# Reshaping a Minibinder Against a Bacterial Kinase

The starting design was an 83-residue minibinder directed at a kinase from Pseudomonadota. All structures and outcomes described here came from computational prediction, and none was measured.

Target sequence: MLMVLGGLPGTGKTTIARELAARFPCAYLRIDTIEQALIRSAALEEVGPAGYAVACELARSNLALGMSVIADCVNPLPVTREAWRAVAASTSSGLLELEIVCSDPVEHRRRVESRKADISGHVPPTWEAVARHEYEAWTTSRLVIDSAVVSASEAATLILDRPRSQAAGE

Starting binder sequence: NSIGLYRFEMAMIKMFMDSPPDNPEERKENGERGIEILDYMIIKVKKDKDMSKKEKKKLIKEYKKMIAEIEKELKEVEEEMKQ

This is the structural model for those sequences.
């Protein structure tokens, strides 16, 4: 099973991803971590698509071994979303595409501005950078989780009990 | 700004297409996805109000070149699958 947690910085996707990863055996792939390692090790000014390239290949390898994968990334563009779909298809794996949102803009801004760096060398984005971040609207189905409404623990439960959650909601 | 985003998208597609799957069914699906994304990106570039006509022409030419390369590969894959 490949689970792709997408969303803008400050929506709580990493917190939810860690809650999920604590509940079953999986490979946890965080693109921000991969990109910072590439920048530090190769002295790059920018990585372009290399973070997604590395993450997709690691996901492919782990899925081929029967290991579930959680991918933690912004996932902002049709091309990044199609890259993950190709990974699931090439390994004949189940795919769950998630969009983590924070519907309360005051709370979203507060989270972005109060966030501390949790990756060595990574500078968390400003609110202005998040507000300007390229993020194309989804035109395909996905599971939307609103972190302004549910806790990370509740979100993880909803994700893992998805068939029951869908039967209870619309 | 806009140019940086389009260059990122182009690089994603090139990476995608430079590592073709071994399976001909998947190669066909990847090629079709690539063309769909490139057609969409051409529309995006045409609608971009901050980009010069010269920049637009250059990007659209590159996208159309990539589409032609993928179409050639799809013909080869379809012949392979016909047997």
């Amino acid at each position: 099973m490949l689970m792709v947690l997408g969303g803008l910085p400050g929506t709580g996707k990493t917190t939810i991803a860690r809650e999920l990863a604590a509940r079953f055996p999986c490979a946890y792939l965080r693109i921000d971590t991969i990109e910072q390692a590439l920048i530090r090790s190769a002295a790059l000014e920018e990585v372009g698509p290399a973070g997604y390239a590395v993450a997709c290949e690691l996901a492919r390898s782990n899925l081929a071994l029967g290991m579930s994968v959680i991918a933690d990334c912004v996932n902002p563009l049709p091309v990044t979303r199609e890259a993950w779909r190709a990974v699931a298809a090439s390994t004949s794996s189940g795919l769950l595409e998630l969009e983590i949102v924070c519907s309360d803009p005051v709370e979203h801004r507060r989270r972005v501005e109060s966030r501390k760096a949790d990756i060595s060398g990574h500078v968390p984005p400003t609110w202005e950078a998040v507000a300007r971040h390229e993020y194309e609207a989804w035109t395909t189905s996905r599971l939307v989780i609103d972190s302004a409404v549910v806790s990370a623990s509740e979100a993880a439960t909803l994700i893992l009990d998805r068939p029951r959650s869908q039967a209870a909601g619309e | 700004n806009s140019i940086g985003l389009y260059r990122f998208e182009m690089a994603m597609i090139k990476m995608f297409m430079d590592s073709p799957p071994d399976n001909p069914e998947e190669r066909k699906e990847n090629g079709e996805r690539g063309i769909e994304i490139l057609d969409y990106m051409i529309i995006k570039v045409k609608k971009d109000k901050d980009m010069s006509k010269k920049e637009k022409k250059k990007l659209i030419k590159e996208y159309k070149k990539m589409i032609a390369e993928i179409e050639k590969e799809l013909k080869e894959v379809e012949e392979e699958m016909k047997q």

The binder met the target with two helices. On the first, Phe8 lay against the target's Gly48, Pro49, Tyr52, Leu77 and Thr80, with Met12 sharing much of that surface. On the second, Ile37 rested on the target's Val79 and Glu82, Arg33 formed a salt bridge with Glu82, and Tyr40 and Lys44 engaged Glu136.

Each variant was made from the working design, the best one so far, and compared with it.

## 1. Phe8Arg and Glu9Val

Together, Phe8Arg and Glu9Val greatly weakened predicted binding. Both sat on the first helix, and the variant could not be placed reliably on the target. Putting a charge where the phenyl ring had covered a largely nonpolar patch was a plausible cause, although the valine may have contributed. Neither replacement was kept.

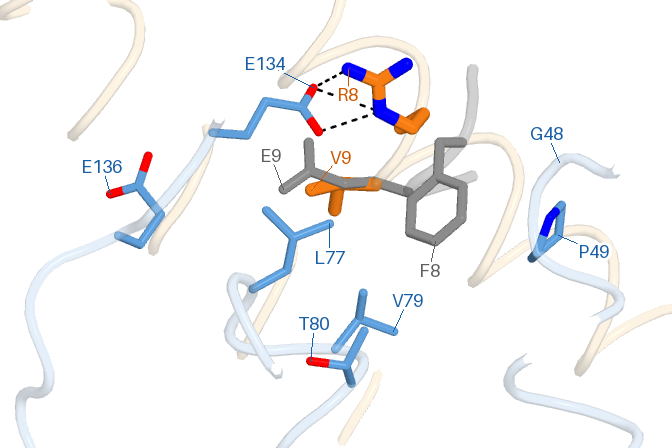
Phe8Arg and Glu9Val near target Pro49, Leu77 and Val79, with old side chains gray, new ones orange and target residues blue. Dashes in these pictures mark polar contacts in a single prediction; a bond that most other predictions lack is treated as absent in the text.

## 2. Glu9Ala

The Glu9Ala replacement reduced predicted affinity. Glutamate had lain against the target's Leu77 and Val79, though close to the like charge of Glu136. Alanine removed that repulsion but only grazed Val79. The longer side chain's packing apparently mattered more, even though binder Lys44 gained a salt bridge to target Glu134. Glu9 stayed.

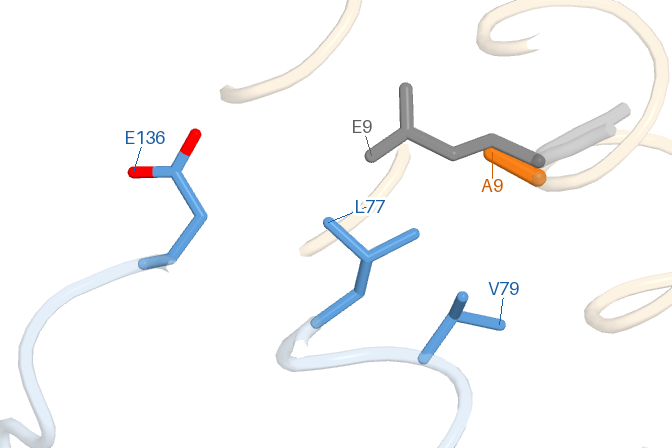
Glu9Ala beside target Leu77, Val79 and Glu136.

## 3. Met15Ala and Arg33Lys

With Met15Ala and Arg33Lys, the binder's predicted affinity fell. On the first helix, alanine could not reach the target's Ala53 as methionine had. On the second, lysine still touched Glu82 but lost arginine's salt bridge. Either loss could have been responsible, and a new contact between binder Phe16 and target Ala83 did not rescue the pair, which was dropped.

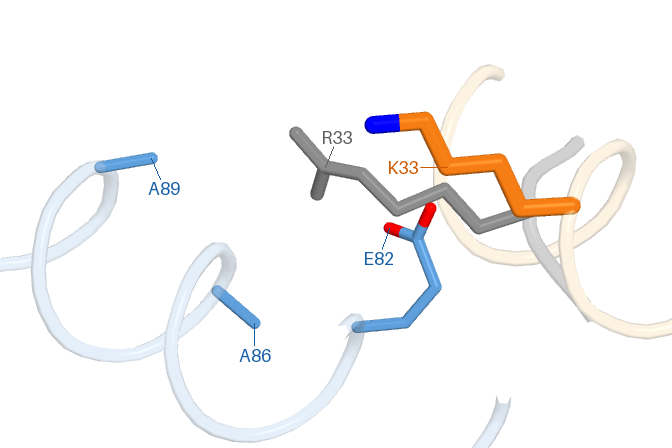
Arg33Lys beside target Glu82, Ala86 and Ala89.

## 4. Phe16Leu and Pro21Gln

The consequence of Phe16Leu and Pro21Gln was stronger predicted binding. Phenylalanine on the first helix had rested on the target's Ala86, whereas leucine only brushed Glu82, Ala83 and Ala86. Position 21, in a binder loop, made no lasting contact before or after. The contacts did not explain the gain, and neither replacement could be credited alone. Both entered the working design.

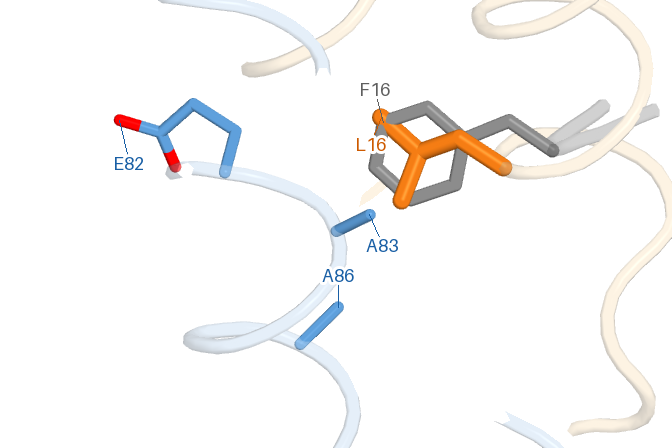
Phe16Leu facing target Glu82, Ala83 and Ala86.

## 5. Phe8Met and Glu26Pro

The Phe8Met and Glu26Pro replacements sharply reduced predicted affinity. Methionine held on to the target's Gly48 and Pro49 but lost Tyr52, Leu77 and Thr80, suggesting that a flexible chain covered this patch less well than a ring. Proline gave up glutamate's faint contact with Ala89 and Ser90 and might also have disturbed the binder's second helix. Both were discarded.

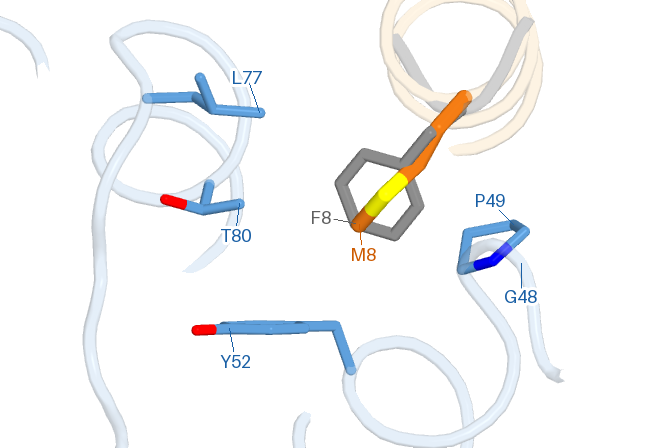
Phe8Met among target Gly48, Pro49, Tyr52, Leu77 and Thr80.

## 6. Ile13Lys and Met15Glu

When Ile13Lys and Met15Glu were introduced, predicted affinity fell steeply. No dependable arrangement of the complex emerged. Isoleucine had skimmed the target's Val79 and methionine had leaned on Ala53, so both replacements put charge near nonpolar surface. That may have been costly, and the working design stood.

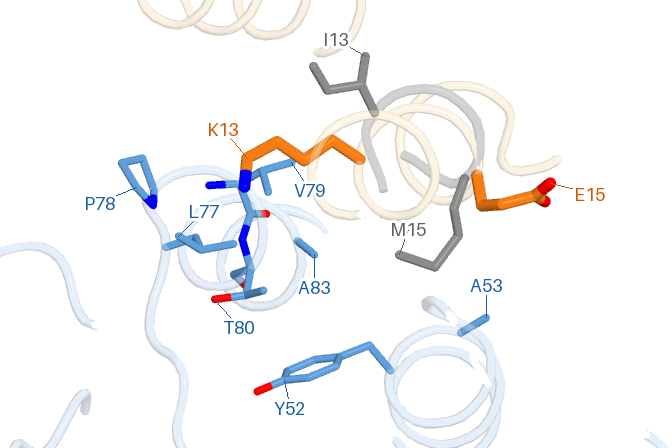
Met15Glu and Ile13Lys, overlaid on the working design's pose, near target Tyr52, Ala53 and Val79.

## 7. Phe8Leu and Arg33Lys

Combining Phe8Leu with Arg33Lys left predicted binding much weaker. The binder's position became too uncertain for new contacts to be read. Leucine was nonpolar but lacked the broad face that phenylalanine had presented to the target, while lysine put the Glu82 salt bridge at risk. Their effects could not be separated, and neither was retained.

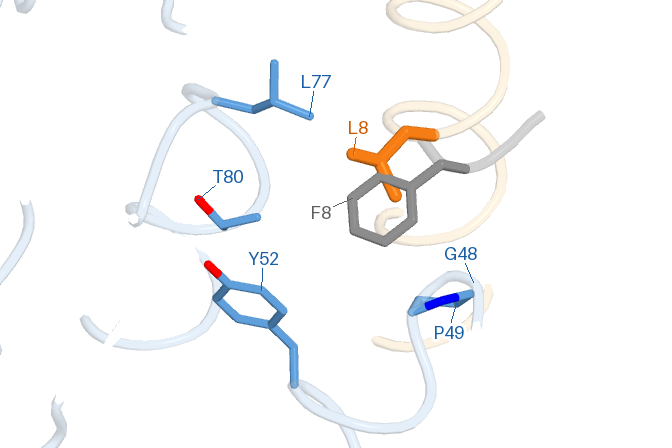
Phe8Leu among target Gly48, Pro49, Tyr52, Leu77 and Thr80.

## 8. Phe8Gln and Leu16Ala

The Phe8Gln and Leu16Ala pair greatly reduced predicted affinity. Again the model found no convincing placement. Leu16 had made only glancing contacts, so suspicion fell more on exchanging the well-packed ring for a smaller, polar amide, though this remained an inference. The pair was set aside.

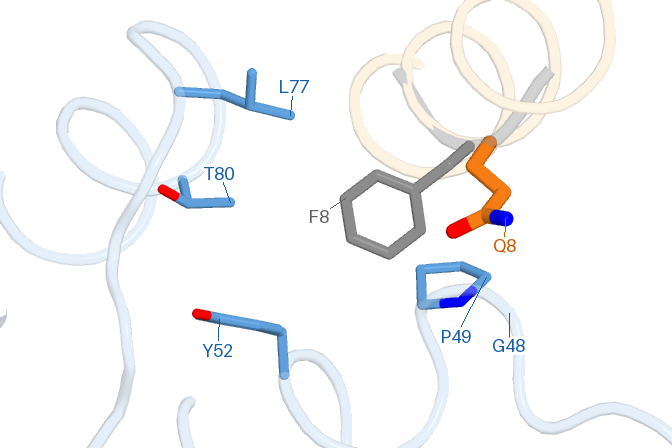
Phe8Gln, overlaid on the working design's pose, near target Pro49, Tyr52 and Leu77.

## 9. Lys44Arg

Through Lys44Arg, the binder's predicted affinity fell. Lysine on the second helix had paired with Glu136 in a target loop. Arginine kept that salt bridge and added one to Glu134, so the contacts offered no explanation for the decline. Extra charge pairing did not guarantee a better prediction, and Lys44 remained.

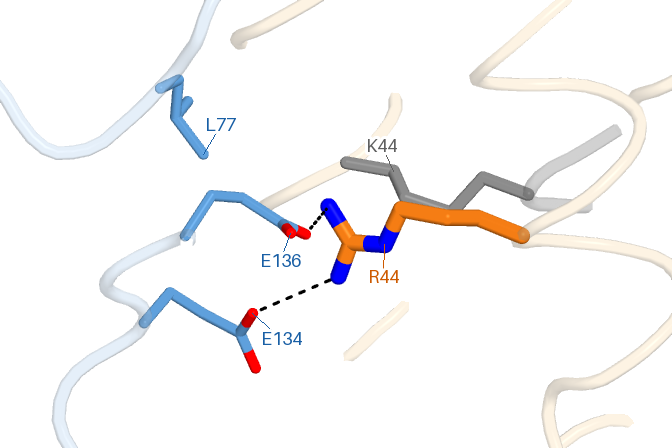
Lys44Arg near target Leu77, Glu134 and Glu136.

## 10. Ile37Leu

The consequence of Ile37Leu was strengthened binding in the model. Leucine preserved isoleucine's contacts with the target's Val79 and Glu82 and also reached Pro78. Moving the side chain's branch farther from the backbone probably improved the fit against this target helix, even though binder Phe8 lost touch with target Tyr52. Leu37 was carried forward.

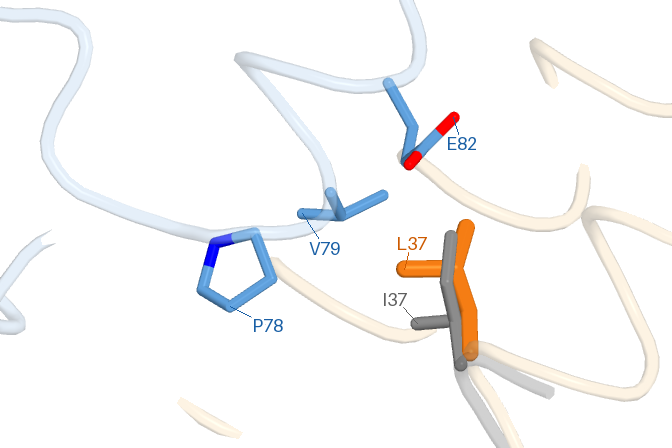
Ile37Leu against target Pro78, Val79 and Glu82.

## 11. Ala11Leu and Ile13Gln

The Ala11Leu and Ile13Gln replacements cut predicted affinity severely. Leucine touched the target's Pro49 as alanine had, glutamine settled more firmly on Val79, and binder Phe8 regained Tyr52. On the second helix, however, Arg33 lost target Ala86 and Tyr40 lost Pro78. Added bulk or polarity on the first helix may have shifted the binder. Neither replacement was adopted.

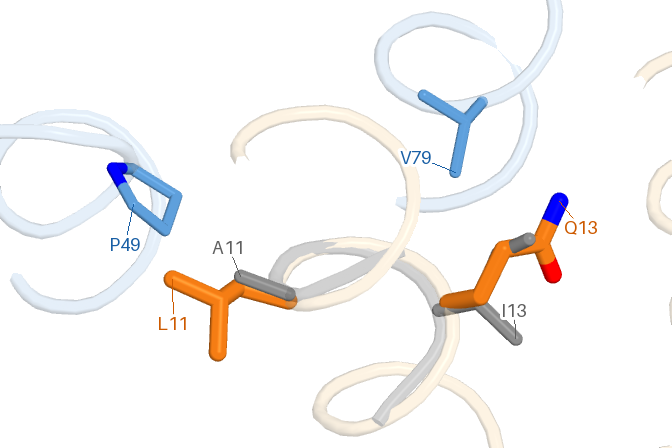
Ala11Leu and Ile13Gln beside target Pro49 and Val79.

## 12. Glu26Asp

With Glu26Asp, predicted affinity held about steady. Glutamate had rested on the target's Ser90, while the shorter aspartate kept the charge and lightly touched Ala89 and Ser90. This contact at the edge of the interface seemed to contribute little. The working design kept Glu26.

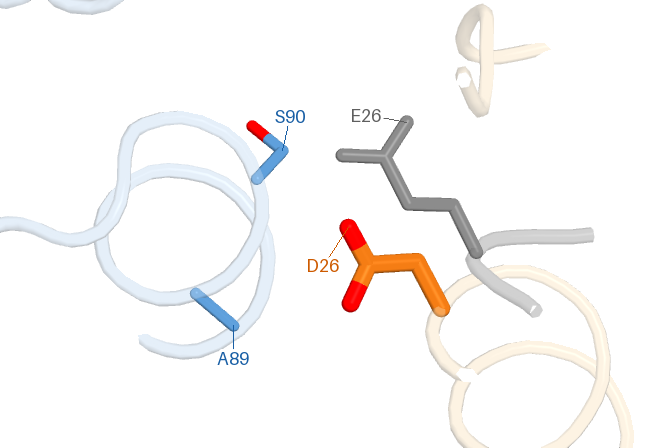
Glu26Asp near target Ala89 and Ser90.

## 13. Phe8Trp and Ile13Val

Together, Phe8Trp and Ile13Val strengthened predicted binding. Tryptophan retained phenylalanine's contacts with the target's Gly48, Pro49 and Leu77, recovered Tyr52 and Thr80, and hydrogen-bonded to the Gly48 backbone. Valine merely grazed Val79, as isoleucine had. The larger ring, with its NH donor, was the likelier source of the gain, although it was not tested alone. Both joined the working design.

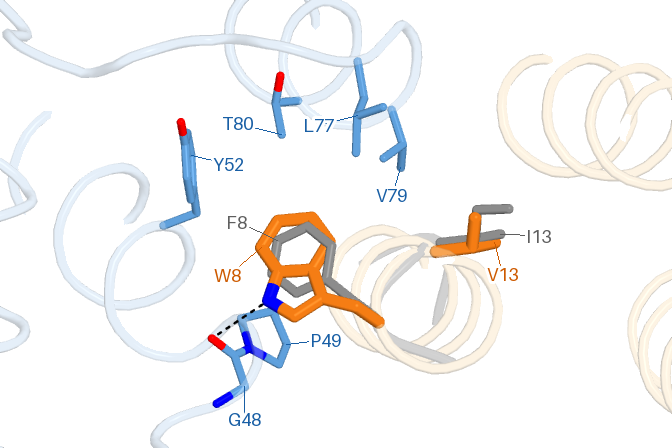
Phe8Trp and Ile13Val near target Gly48, Pro49, Tyr52, Leu77, Val79 and Thr80.

## 14. Leu5Phe and Arg33Tyr

The Leu5Phe and Arg33Tyr replacements greatly reduced predicted affinity. On the first helix, phenylalanine added the target's Leu77 to leucine's contact with Glu134. Tyrosine still touched Glu82 but lost the salt bridge and the contact with Ala86, and binder Leu37 also parted from Glu82. Losing arginine probably hurt, though the phenylalanine could not be cleared. Both were dropped.

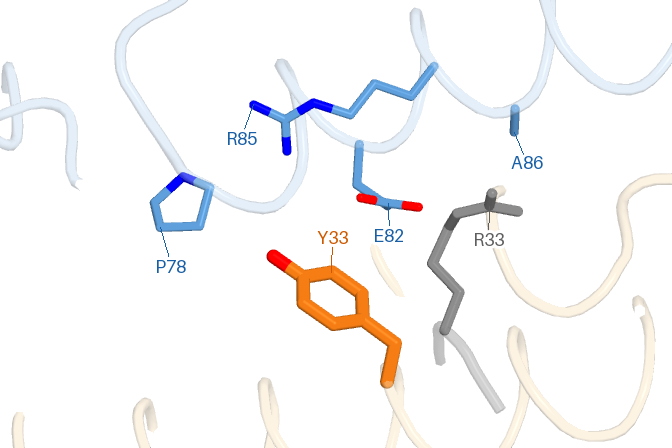
Arg33Tyr near target Pro78, Glu82, Arg85 and Ala86.

## 15. Ser19Ile

After Ser19Ile, predicted affinity stayed about level. Serine, in a binder loop, had brushed the target's Glu57 and Arg60. Isoleucine skimmed Arg60, Ala83, Ala86, Val87 and Ser90. Binder Met15 and Pro20 gained contacts with target Cys56 and Arg60 respectively, while Glu26 lost Ser90. Broader but shallow contact apparently added little, and Ser19 stayed.

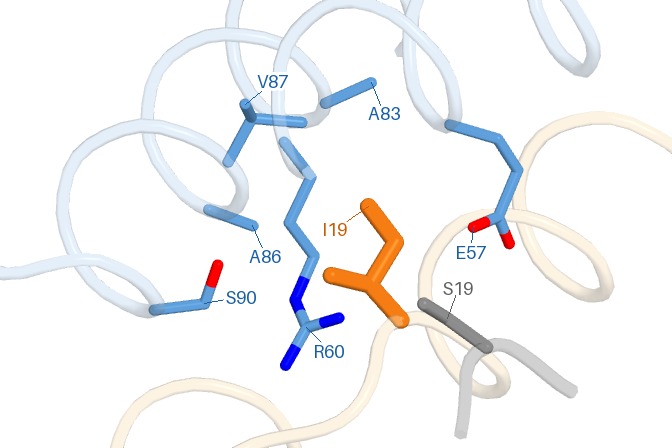
Ser19Ile near target Glu57, Arg60, Ala86 and Ser90.

## 16. Gly4Lys and Glu9Gln

Gly4Lys and Glu9Gln roughly preserved predicted binding. Lysine formed a salt bridge with the target's Glu46, where glycine had made no lasting contact. Glutamine kept Leu77, added Val79 and removed the like charge near Glu136. These changes looked favorable but brought no clear gain, perhaps because exposed charges are screened by water. Neither was carried forward.

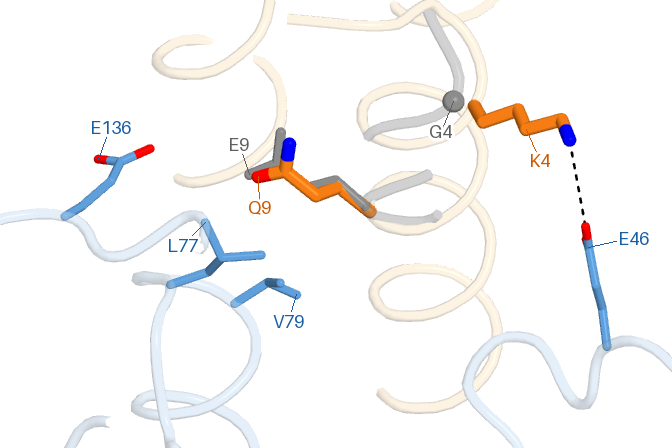
Glu9Gln and Gly4Lys near target Glu46, Leu77, Val79 and Glu136.

## The final design and what the target favored

Variant 13 was the best overall, carrying Phe8Trp, Ile13Val, Phe16Leu, Pro21Gln and Ile37Leu. Its interface was modelled with confidence, and its predicted binding was far better than that of the starting design.

Final binder sequence: NSIGLYRWEMAMVKMLMDSPQDNPEERKENGERGIELLDYMIIKVKKDKDMSKKEKKKLIKEYKKMIAEIEKELKEVEEEMKQ

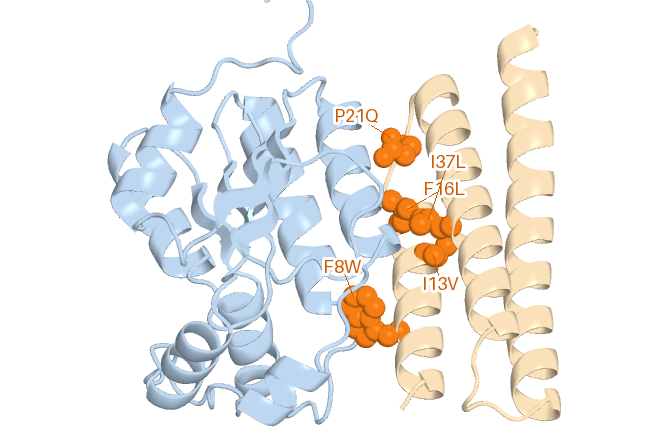
The final complex, with the target pale blue, the binder pale orange and side chains that differ from the start as orange spheres.

The predictions favored a large aromatic residue at binder position 8, with tryptophan both covering the target's patch around Pro49, Tyr52 and Leu77 and bonding to the Gly48 backbone. Met12, never varied, shared that surface, and Met15 extended it to Ala53. Position 9 seemed to need enough length to reach Leu77. On the second helix, the predictions favored leucine at 37 against the target's Pro78 and Val79, arginine at 33 for Glu82, and lysine at 44 for Glu136, which the unvaried Tyr40 also hydrogen-bonded.

The predictions argued against nonaromatic residues at binder position 8, charged or polar ones at 13 and 15, and giving up Arg33, although all of that evidence came from paired replacements. Close nonpolar fit at the center appeared to matter more than additional salt bridges or light contacts around the rim.